# Redesigning a minibinder against an AraC effector-binding domain

The binder covers a surface of the AraC effector-binding domain-containing protein from Donghicola where aromatic side chains from helices and strands lie between a proline-containing loop and a helix bearing both charges. The 66-residue minibinder lays its first helix across this surface, and its third helix reaches the loop. All structures and binding outcomes here are computational predictions, not assay results.

Target: MSDVTITEKPAMTLVGMHHRGPYPEMGGVYQKVAGIISEQGLWPQIQGAIGAAWDNPDLVAAADLRSFAGFHVADDFDAPEGLDLLHLQGGEHAELLHIGPYEGLRSVYGYLMGDWFPKSGRQHADAPTYEVYLNDPTTTAPADLKTLICAPLAA

Starting binder: DEEDEEEDLYELEMMMVLFMFYGYKKGFSKEAVERIMKTFERYFESGETDDFWEDLRKEFEKAKEQ

A model of the two together, with the target as the first chain:
């Protein structure tokens, strides 16, 4: 398990869809978002994929989990019909790097939210934890994929 | 086995999204990206994922030449 580090991060704007339900369903939600982006010719304006989650799956029933399947865009981006904007505030975050296939992300979230936070002496801000897909899977073996999990901290 | 299938499907779905994103970001034509997505669809429909990544990368490399 990688060490958790604390880093100052910038604010960001995401375009995508909110989801209520089990987090593994996020892949399907991303497919819907990507479909709209493709139909509207918007891929040149997308800077990366960033998924967000509000709830600890160990503490909230799967049907009630809240998430956002998002893509990082410029702050002045005009969201197309069918998609929402989500603004992520900057500030201190607990960061944890996952190296490996994307199916392993659920366990990383479970560790961060269920083990690290309770022992850290730090408090999660009233904002979602999010994941940033750091490298290009078209040229990266699945074992070498990098995903950064970012949890905003309260002051 | 059901946990394994759910995790494999999540990985496959995210890879599909990211391949679409990177294909368009690299200037691939709509037709080239559609061929890459059909490769994903064939593996979804067949339920076979052996060689999937190799086949997918081959299609992606062909798209660079167009």
């Amino acid at each position: 398990m990688s060490d958790v580090t604390i880093t100052e991060k910038p604010a960001m704007t995401l375009v995508g869809m909110h989801h209520r339900g089990p987090y593994p369903e996020m892949g399907g939600v991303y497919q819907k978002v990507a479909g709209i982006i493709s139909e509207q010719g918007l891929w040149p304006q997308i800077q990366g994929a960033i998924g967000a989650a509000w709830d600890n799956p160990d503490l909230v029933a799967a049907a009630d989990l809240r998430s956002f399947a998002g893509f990082h865009v410029a702050d002045d981006f005009d969201a197309p019909e069918g998609l929402d904007l989500l603004h992520l505030q900057g500030g201190e975050h607990a960061e944890l790097l996952h190296i490996g296939p994307y199916e392993g992300l659920r366990s990383v979230y479970g560790y961060l939210m269920g083990d690290w936070f309770p022992k850290s002496g730090r408090q999660h801000a009233d904002a979602p934890t999010y994941e940033v897909y750091l490298n290009d899977p078209t040229t990266t073996a699945p074992a070498d994929l990098k995903t950064l999990i970012c949890a905003p901290l309260a002051a | 086995d059901e946990e394994d299938e759910e995790e494999d499907l999540y990985e496959l779905e995210m890879m599909m999204v990211l391949f679409m994103f990177y294909g368009y970001k690299k200037g691939f034509s709509k037709e080239a990206v559609e061929r890459i997505m059909k490769t994903f669809e064939r593996y979804f429909e067949s339920g076979e994922t052996d060689d999937f990544w190799e086949d997918l990368r081959k299609e992606f490399e062909k798209a660079k030449e167009q």

Each trial is compared with the reference, the best design so far. Substitutions always refer to the binder.

## Trial 1: E7H and M14L

Binder Glu7 rests against target Glu103, and Met14 against target Tyr30, Tyr102 and Tyr133. Our model suggests that E7H with M14L hinders recognition, so the reference stays. His7 shifts to target Arg106, while Leu14 loses Tyr30, perhaps because branched leucine lacks methionine's reach. Binder Tyr10 and Arg57 also lose hydrogen bonds.

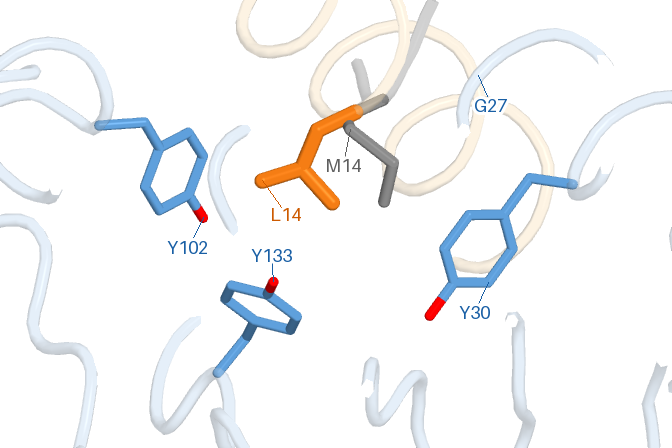
M14L beside target Tyr30, Tyr102 and Tyr133, with the old side chain gray, the new one orange and target residues blue. Throughout, dashed lines are the polar contacts of just the one model drawn; the discussion ignores those that don't recur across predictions.

## Trial 2: E7L and R57K

Besides replacing Glu7, this trial changes binder Arg57, which hydrogen-bonds to the target backbone at Pro137 and Thr138. The variant is predicted to bind about as strongly and is not adopted. Neither new residue holds a steady contact, suggesting that the original contacts are dispensable.

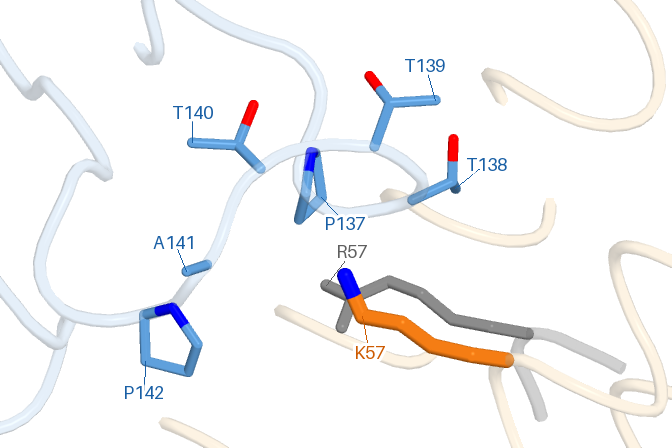
R57K beside the target loop from Pro137 to Pro142.

## Trial 3: E7G, E13R and K26I

Glu7 changes along with binder Glu13, which touches target Gly27 and hydrogen-bonds to the Gly28 backbone, and Lys26, which bonds to target Asp136 and Thr138. The prediction is strongly unfavorable, and the reference stands. The variant cannot be placed reliably. Glycine may loosen the helix, arginine may fit poorly, and isoleucine cannot form a salt bridge, but these effects are inseparable here.

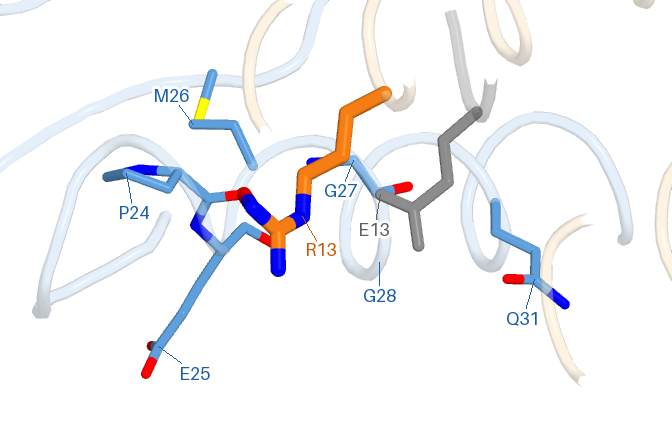
E13R near target Gly27, Gly28 and Gln31.

## Trial 4: V17F and F19L

Binder Val17 sits against target Tyr30, Gln31 and Phe71, and Phe19 against target Pro137 and Thr138. The variant ranks below the reference in predicted binding and is dropped. Its position on the target is uncertain. A ring may crowd valine's site, or leucine may cover the loop less well.

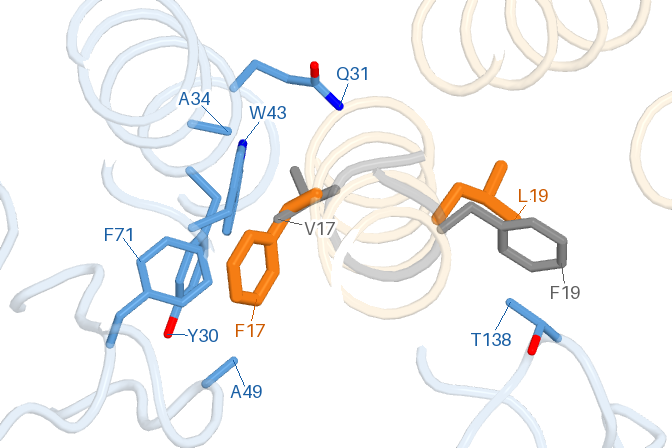
V17F and F19L, overlaid on the reference pose, with target Tyr30, Gln31, Phe71 and Thr138.

## Trial 5: E7V and F21K

Glu7 is replaced together with binder Phe21, which lies on target Trp43, Ile46 and Gly48. The computed result is much poorer binding, and the variant is discarded. No dependable pose emerges. Burying lysine's charge in this nonpolar patch is a plausible cause, although valine also suits helices poorly.

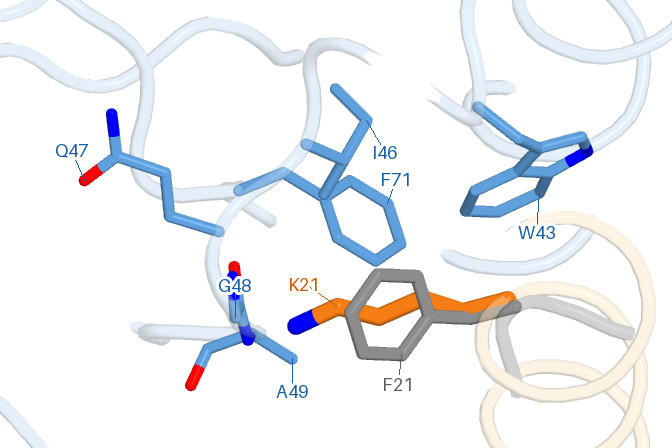
F21K, overlaid on the reference pose, with target Trp43, Ile46 and Phe71.

## Trial 6: D8N and Y22D

Binder Asp8 lies near the like charge of target Glu103, and Tyr22 contacts target Asp136 and Pro137. Our model suggests that these substitutions severely hinder recognition, so neither is kept. The binding geometry is unresolved, but an aspartate beside Asp136 would probably be repelled.

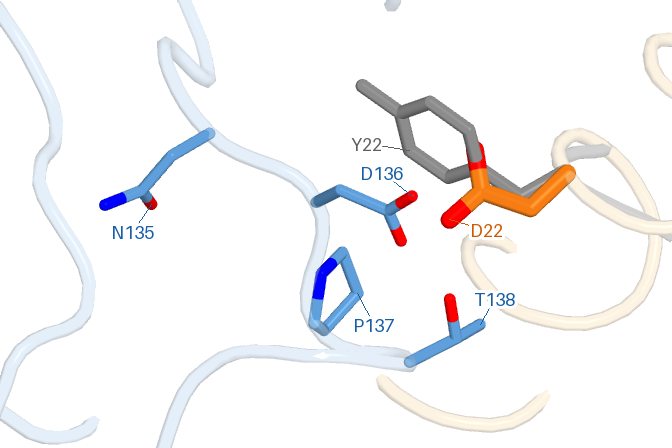
Y22D, overlaid on the reference pose, with target Asp136 and Pro137.

## Trial 7: F21M and W53H

Binder Phe21 occupies the patch by target Trp43, while Trp53, in the third helix, only grazes target Pro142. With both substitutions, the binder is expected to bind more strongly and becomes the reference. Met21 touches target Trp43, Gly48 and Phe71. His53 hydrogen-bonds to the target's Pro137 backbone and contacts Pro142 and Leu145. A flexible nonpolar chain and a smaller polar ring may each fit better.

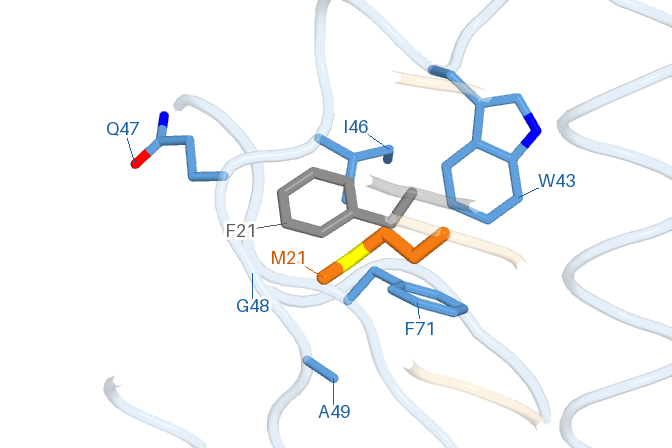
F21M among target Trp43, Ile46, Gly48 and Phe71.

## Trial 8: D8R and R57L

Binder Asp8 still neighbors target Glu103, and Arg57 now touches target Thr138 and bonds to its backbone. The pair has little predicted effect and is set aside. Arg8 forms a salt bridge with Glu103, while Leu57 touches Thr138 without the hydrogen bond. A gain and a loss may cancel, or both may be small.

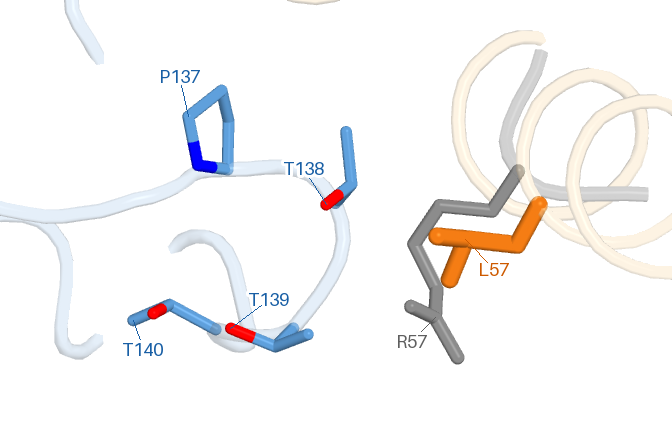
R57L beside target Pro137 and Thr138.

## Trial 9: E6A and Y22Q

Binder Glu6 touches target Pro24, and Tyr22 lies against target Asp136 and Pro137. Predicted binding is roughly equivalent, leaving the reference in place. Ala6 scarcely reaches Pro24, Gln22 contacts target Asp136 and Thr138, and binder Lys26 loses its salt bridge. Position 22 apparently needs no aromatic ring.

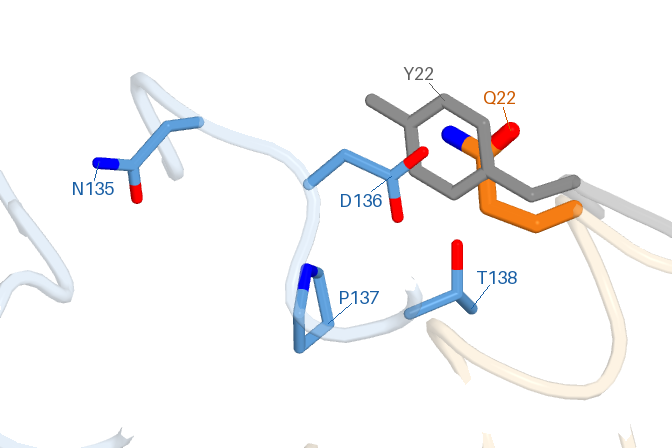
Y22Q beside target Asp136, Pro137 and Thr138.

## Trial 10: E7D and Y10F

Binder Glu7 now touches target Arg106, and Tyr10 hydrogen-bonds to target Glu131 and Tyr133. The calculation indicates improved binding, and both substitutions are carried forward. Asp7 and binder Glu6 form salt bridges with Arg106, while Phe10, lacking the hydroxyl, rests on target Pro24 and Gly27. Charge pairing and nonpolar contact may outweigh the lost hydrogen bonds, including that of binder His53.

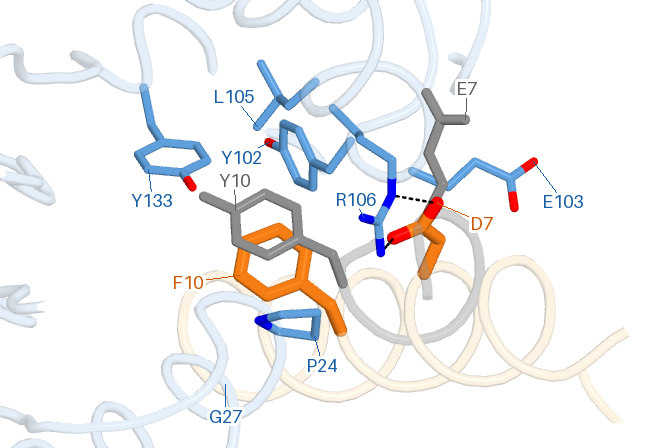
Y10F and E7D with target Pro24, Gly27, Arg106 and Tyr133.

## Trial 11: Y24I and F60S

Binder Tyr24 leans on target Trp43, and Phe60 on target Thr138. Our model suggests that this pair greatly hinders recognition, and it is rejected. Both new residues keep those partners, so the contacts offer little explanation. Losing two rings may reduce buried surface or weaken the binder's own packing.

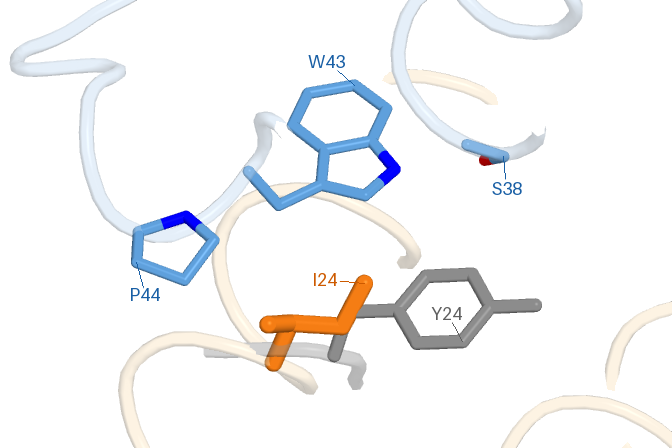
Y24I beside target Ser38, Trp43 and Pro44.

## Trial 12: D8R and F44K

Binder Asp8 remains near target Glu103, while Phe44, in the second helix, has no steady target contact. The variant is predicted to bind more strongly and becomes the reference. Arg8 only brushes Glu103, and Lys44 stays off the interface. Relief of repulsion may help, but D8R brought no net gain alongside R57L, so an indirect effect of F44K is also possible.

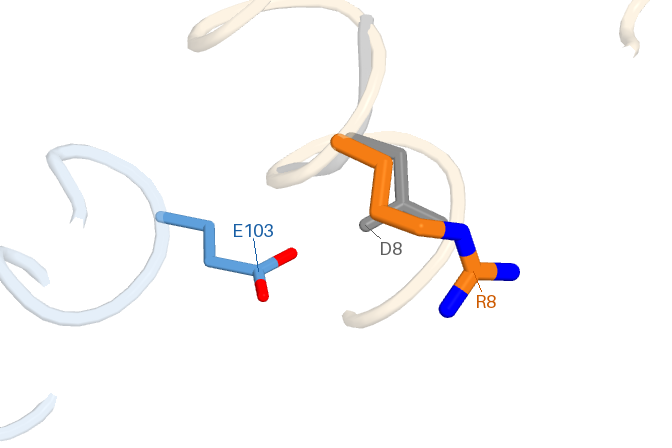
D8R beside target Glu103.

## Trial 13: E13N and L18F

Binder Glu13 meets target Gly27 and Gly28, and Leu18 nestles among target Tyr102, Tyr133 and Pro137. The prediction is strongly unfavorable, so the reference holds. Asn13 bonds to target Gln31 instead of Gly28. Phe18 loses Tyr102 and gains target Ala49 and Asp136, while binder Glu3 and Glu6 lose their salt bridges to target Arg106. The larger ring may displace the helix, though asparagine's short reach could also matter.

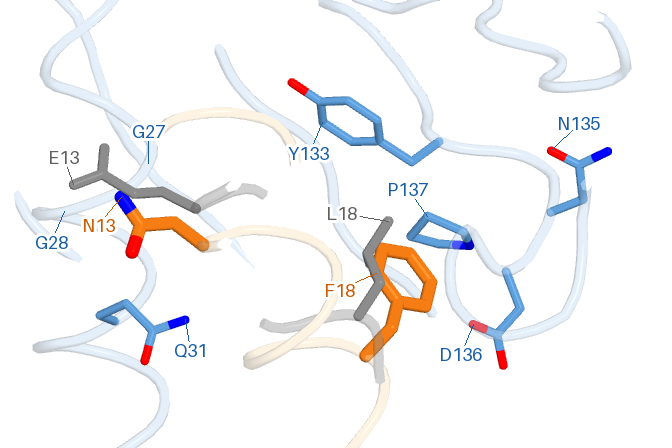
L18F and E13N with target Gly28, Gln31, Tyr133 and Pro137.

## Trial 14: E3Q and R8L

Binder Glu3 forms a salt bridge with target Arg106, and Arg8 lightly touches target Glu103. The variant ranks level with the reference in predicted binding and is not retained. Gln3 and Leu8 touch the same partners, suggesting that neither charge is essential.

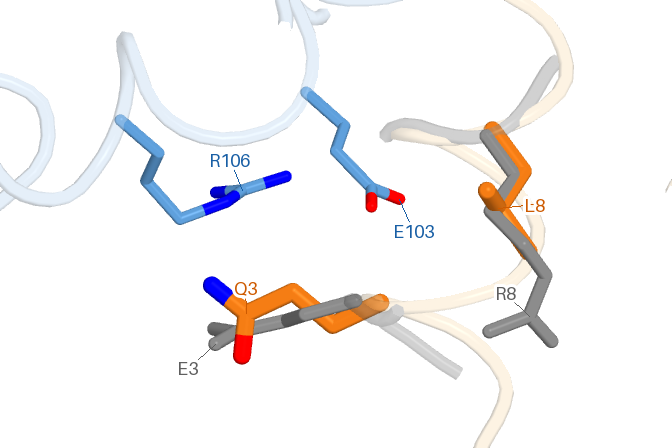
E3Q and R8L beside target Glu103 and Arg106.

## Trial 15: E13Q and Y24F

Binder Glu13 bonds to the target's Gly28 backbone, and Tyr24 contacts target Trp43. Computed binding is essentially unaffected, and the reference stays. Gln13 keeps that bond and adds one to target Gln31, while Phe24 stays on Trp43. Preserving length at position 13 and the ring at 24 seems sufficient.

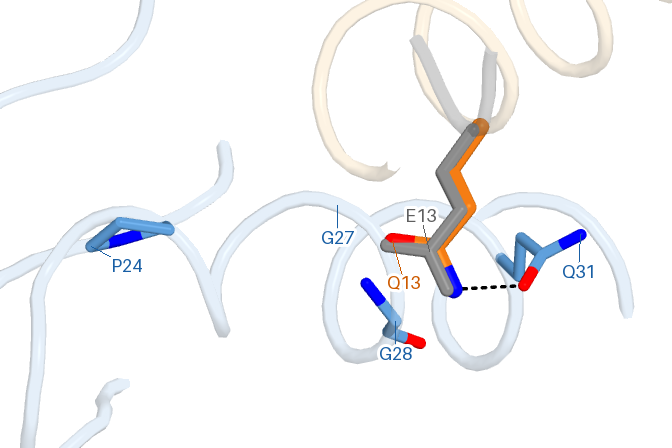
E13Q beside target Gly27, Gly28 and Gln31.

## Trial 16: E11A, M20V and Y22Q

Binder Glu11 hydrogen-bonds to the target backbone at Tyr102 and Glu103, close to the latter's negative charge. Binder Met20 touches target Ala34 and Trp43, and Tyr22 touches target Asp136 and Pro137. Our model suggests that the substitutions together enhance recognition, and all are adopted. Ala11 fits against Tyr102 and Glu103, Val20 skims target Ser38, and Gln22 meets Asp136 and Thr138. Removing repulsion at position 11 is a plausible reason, though no variant isolates it.

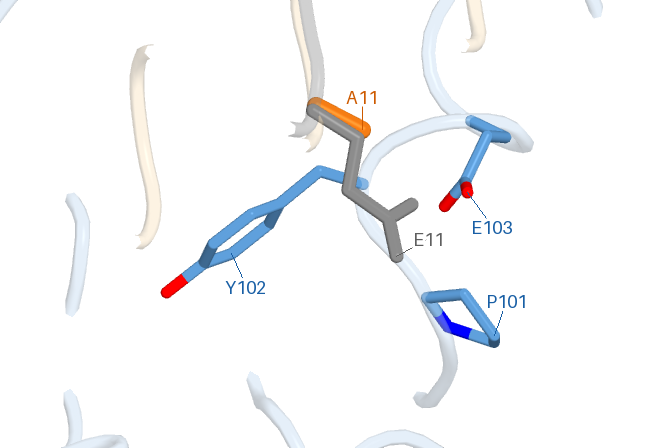
E11A beside target Pro101, Tyr102 and Glu103.

## Trial 17: Q22R and F60A

Binder Gln22 contacts target Asp136 and Thr138, and Phe60 also touches Thr138. This variant is expected to bind much less strongly and is dropped. Arg22 touches Asp136 without a salt bridge, and Ala60 hardly reaches Thr138. Both trials that shrink Phe60 fare badly, which implicates its ring, although each includes another substitution.

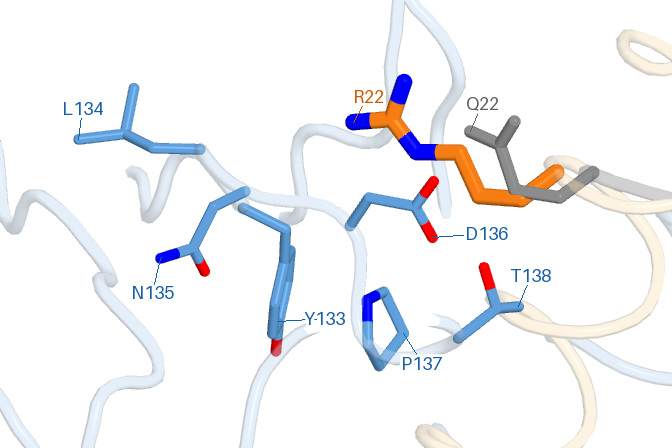
Q22R beside target Asp136, Pro137 and Thr138.

## Trial 18: M14L and A63G

Binder Met14 spans target Tyr30, Tyr102 and Tyr133, while Ala63 makes no lasting target contact. The prediction is unfavorable, and the reference remains. Leu14 again loses Tyr30, supporting a need for methionine's reach, though glycine could also destabilize the third helix.

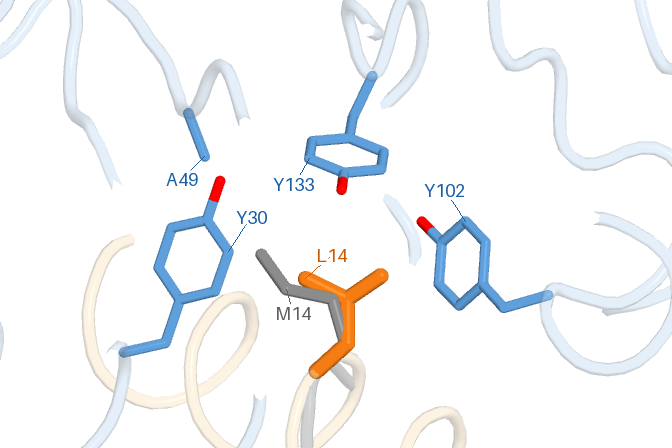
M14L among target Tyr30, Ala49, Tyr102 and Tyr133.

## The final design

The best design comes from trial 16 and carries E7D, D8R, Y10F, E11A, M20V, F21M, Y22Q, F44K and W53H. Its predicted binding is far better than that of the starting binder, and its interface is modelled with confidence.

Final binder: DEEDEEDRLFALEMMMVLFVMQGYKKGFSKEAVERIMKTFERYKESGETDDFHEDLRKEFEKAKEQ

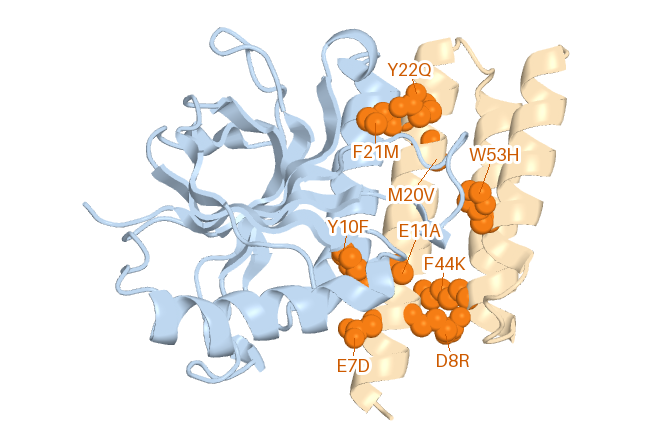
The final complex, with the target pale blue, the binder pale orange and side chains that differ from the start as orange spheres.

## What this target wants

The predictions favor a nonpolar helical face of well-matched size. Binder Met14, Val17, Leu18 and Met21 cover the target's Tyr30, Trp43, Phe71, Tyr102 and Tyr133. Around them, binder Phe10 lies over target Gly27, a ring at position 24 meets target Trp43, and binder Phe19, His53 and Phe60 hold the loop from target Pro137 to Pro142.

At the edges, they favor acidic binder residues facing target Arg106, non-acidic ones at positions 8 and 11 beside target Glu103, glutamate or glutamine at 13, and glutamine or tyrosine at 22. Position 57 appears permissive.

They argue against leucine at 14, larger rings at 17 or 18, charge at 21 or 22, and small residues at 60. Because every trial combines substitutions, each of these preferences remains an inference.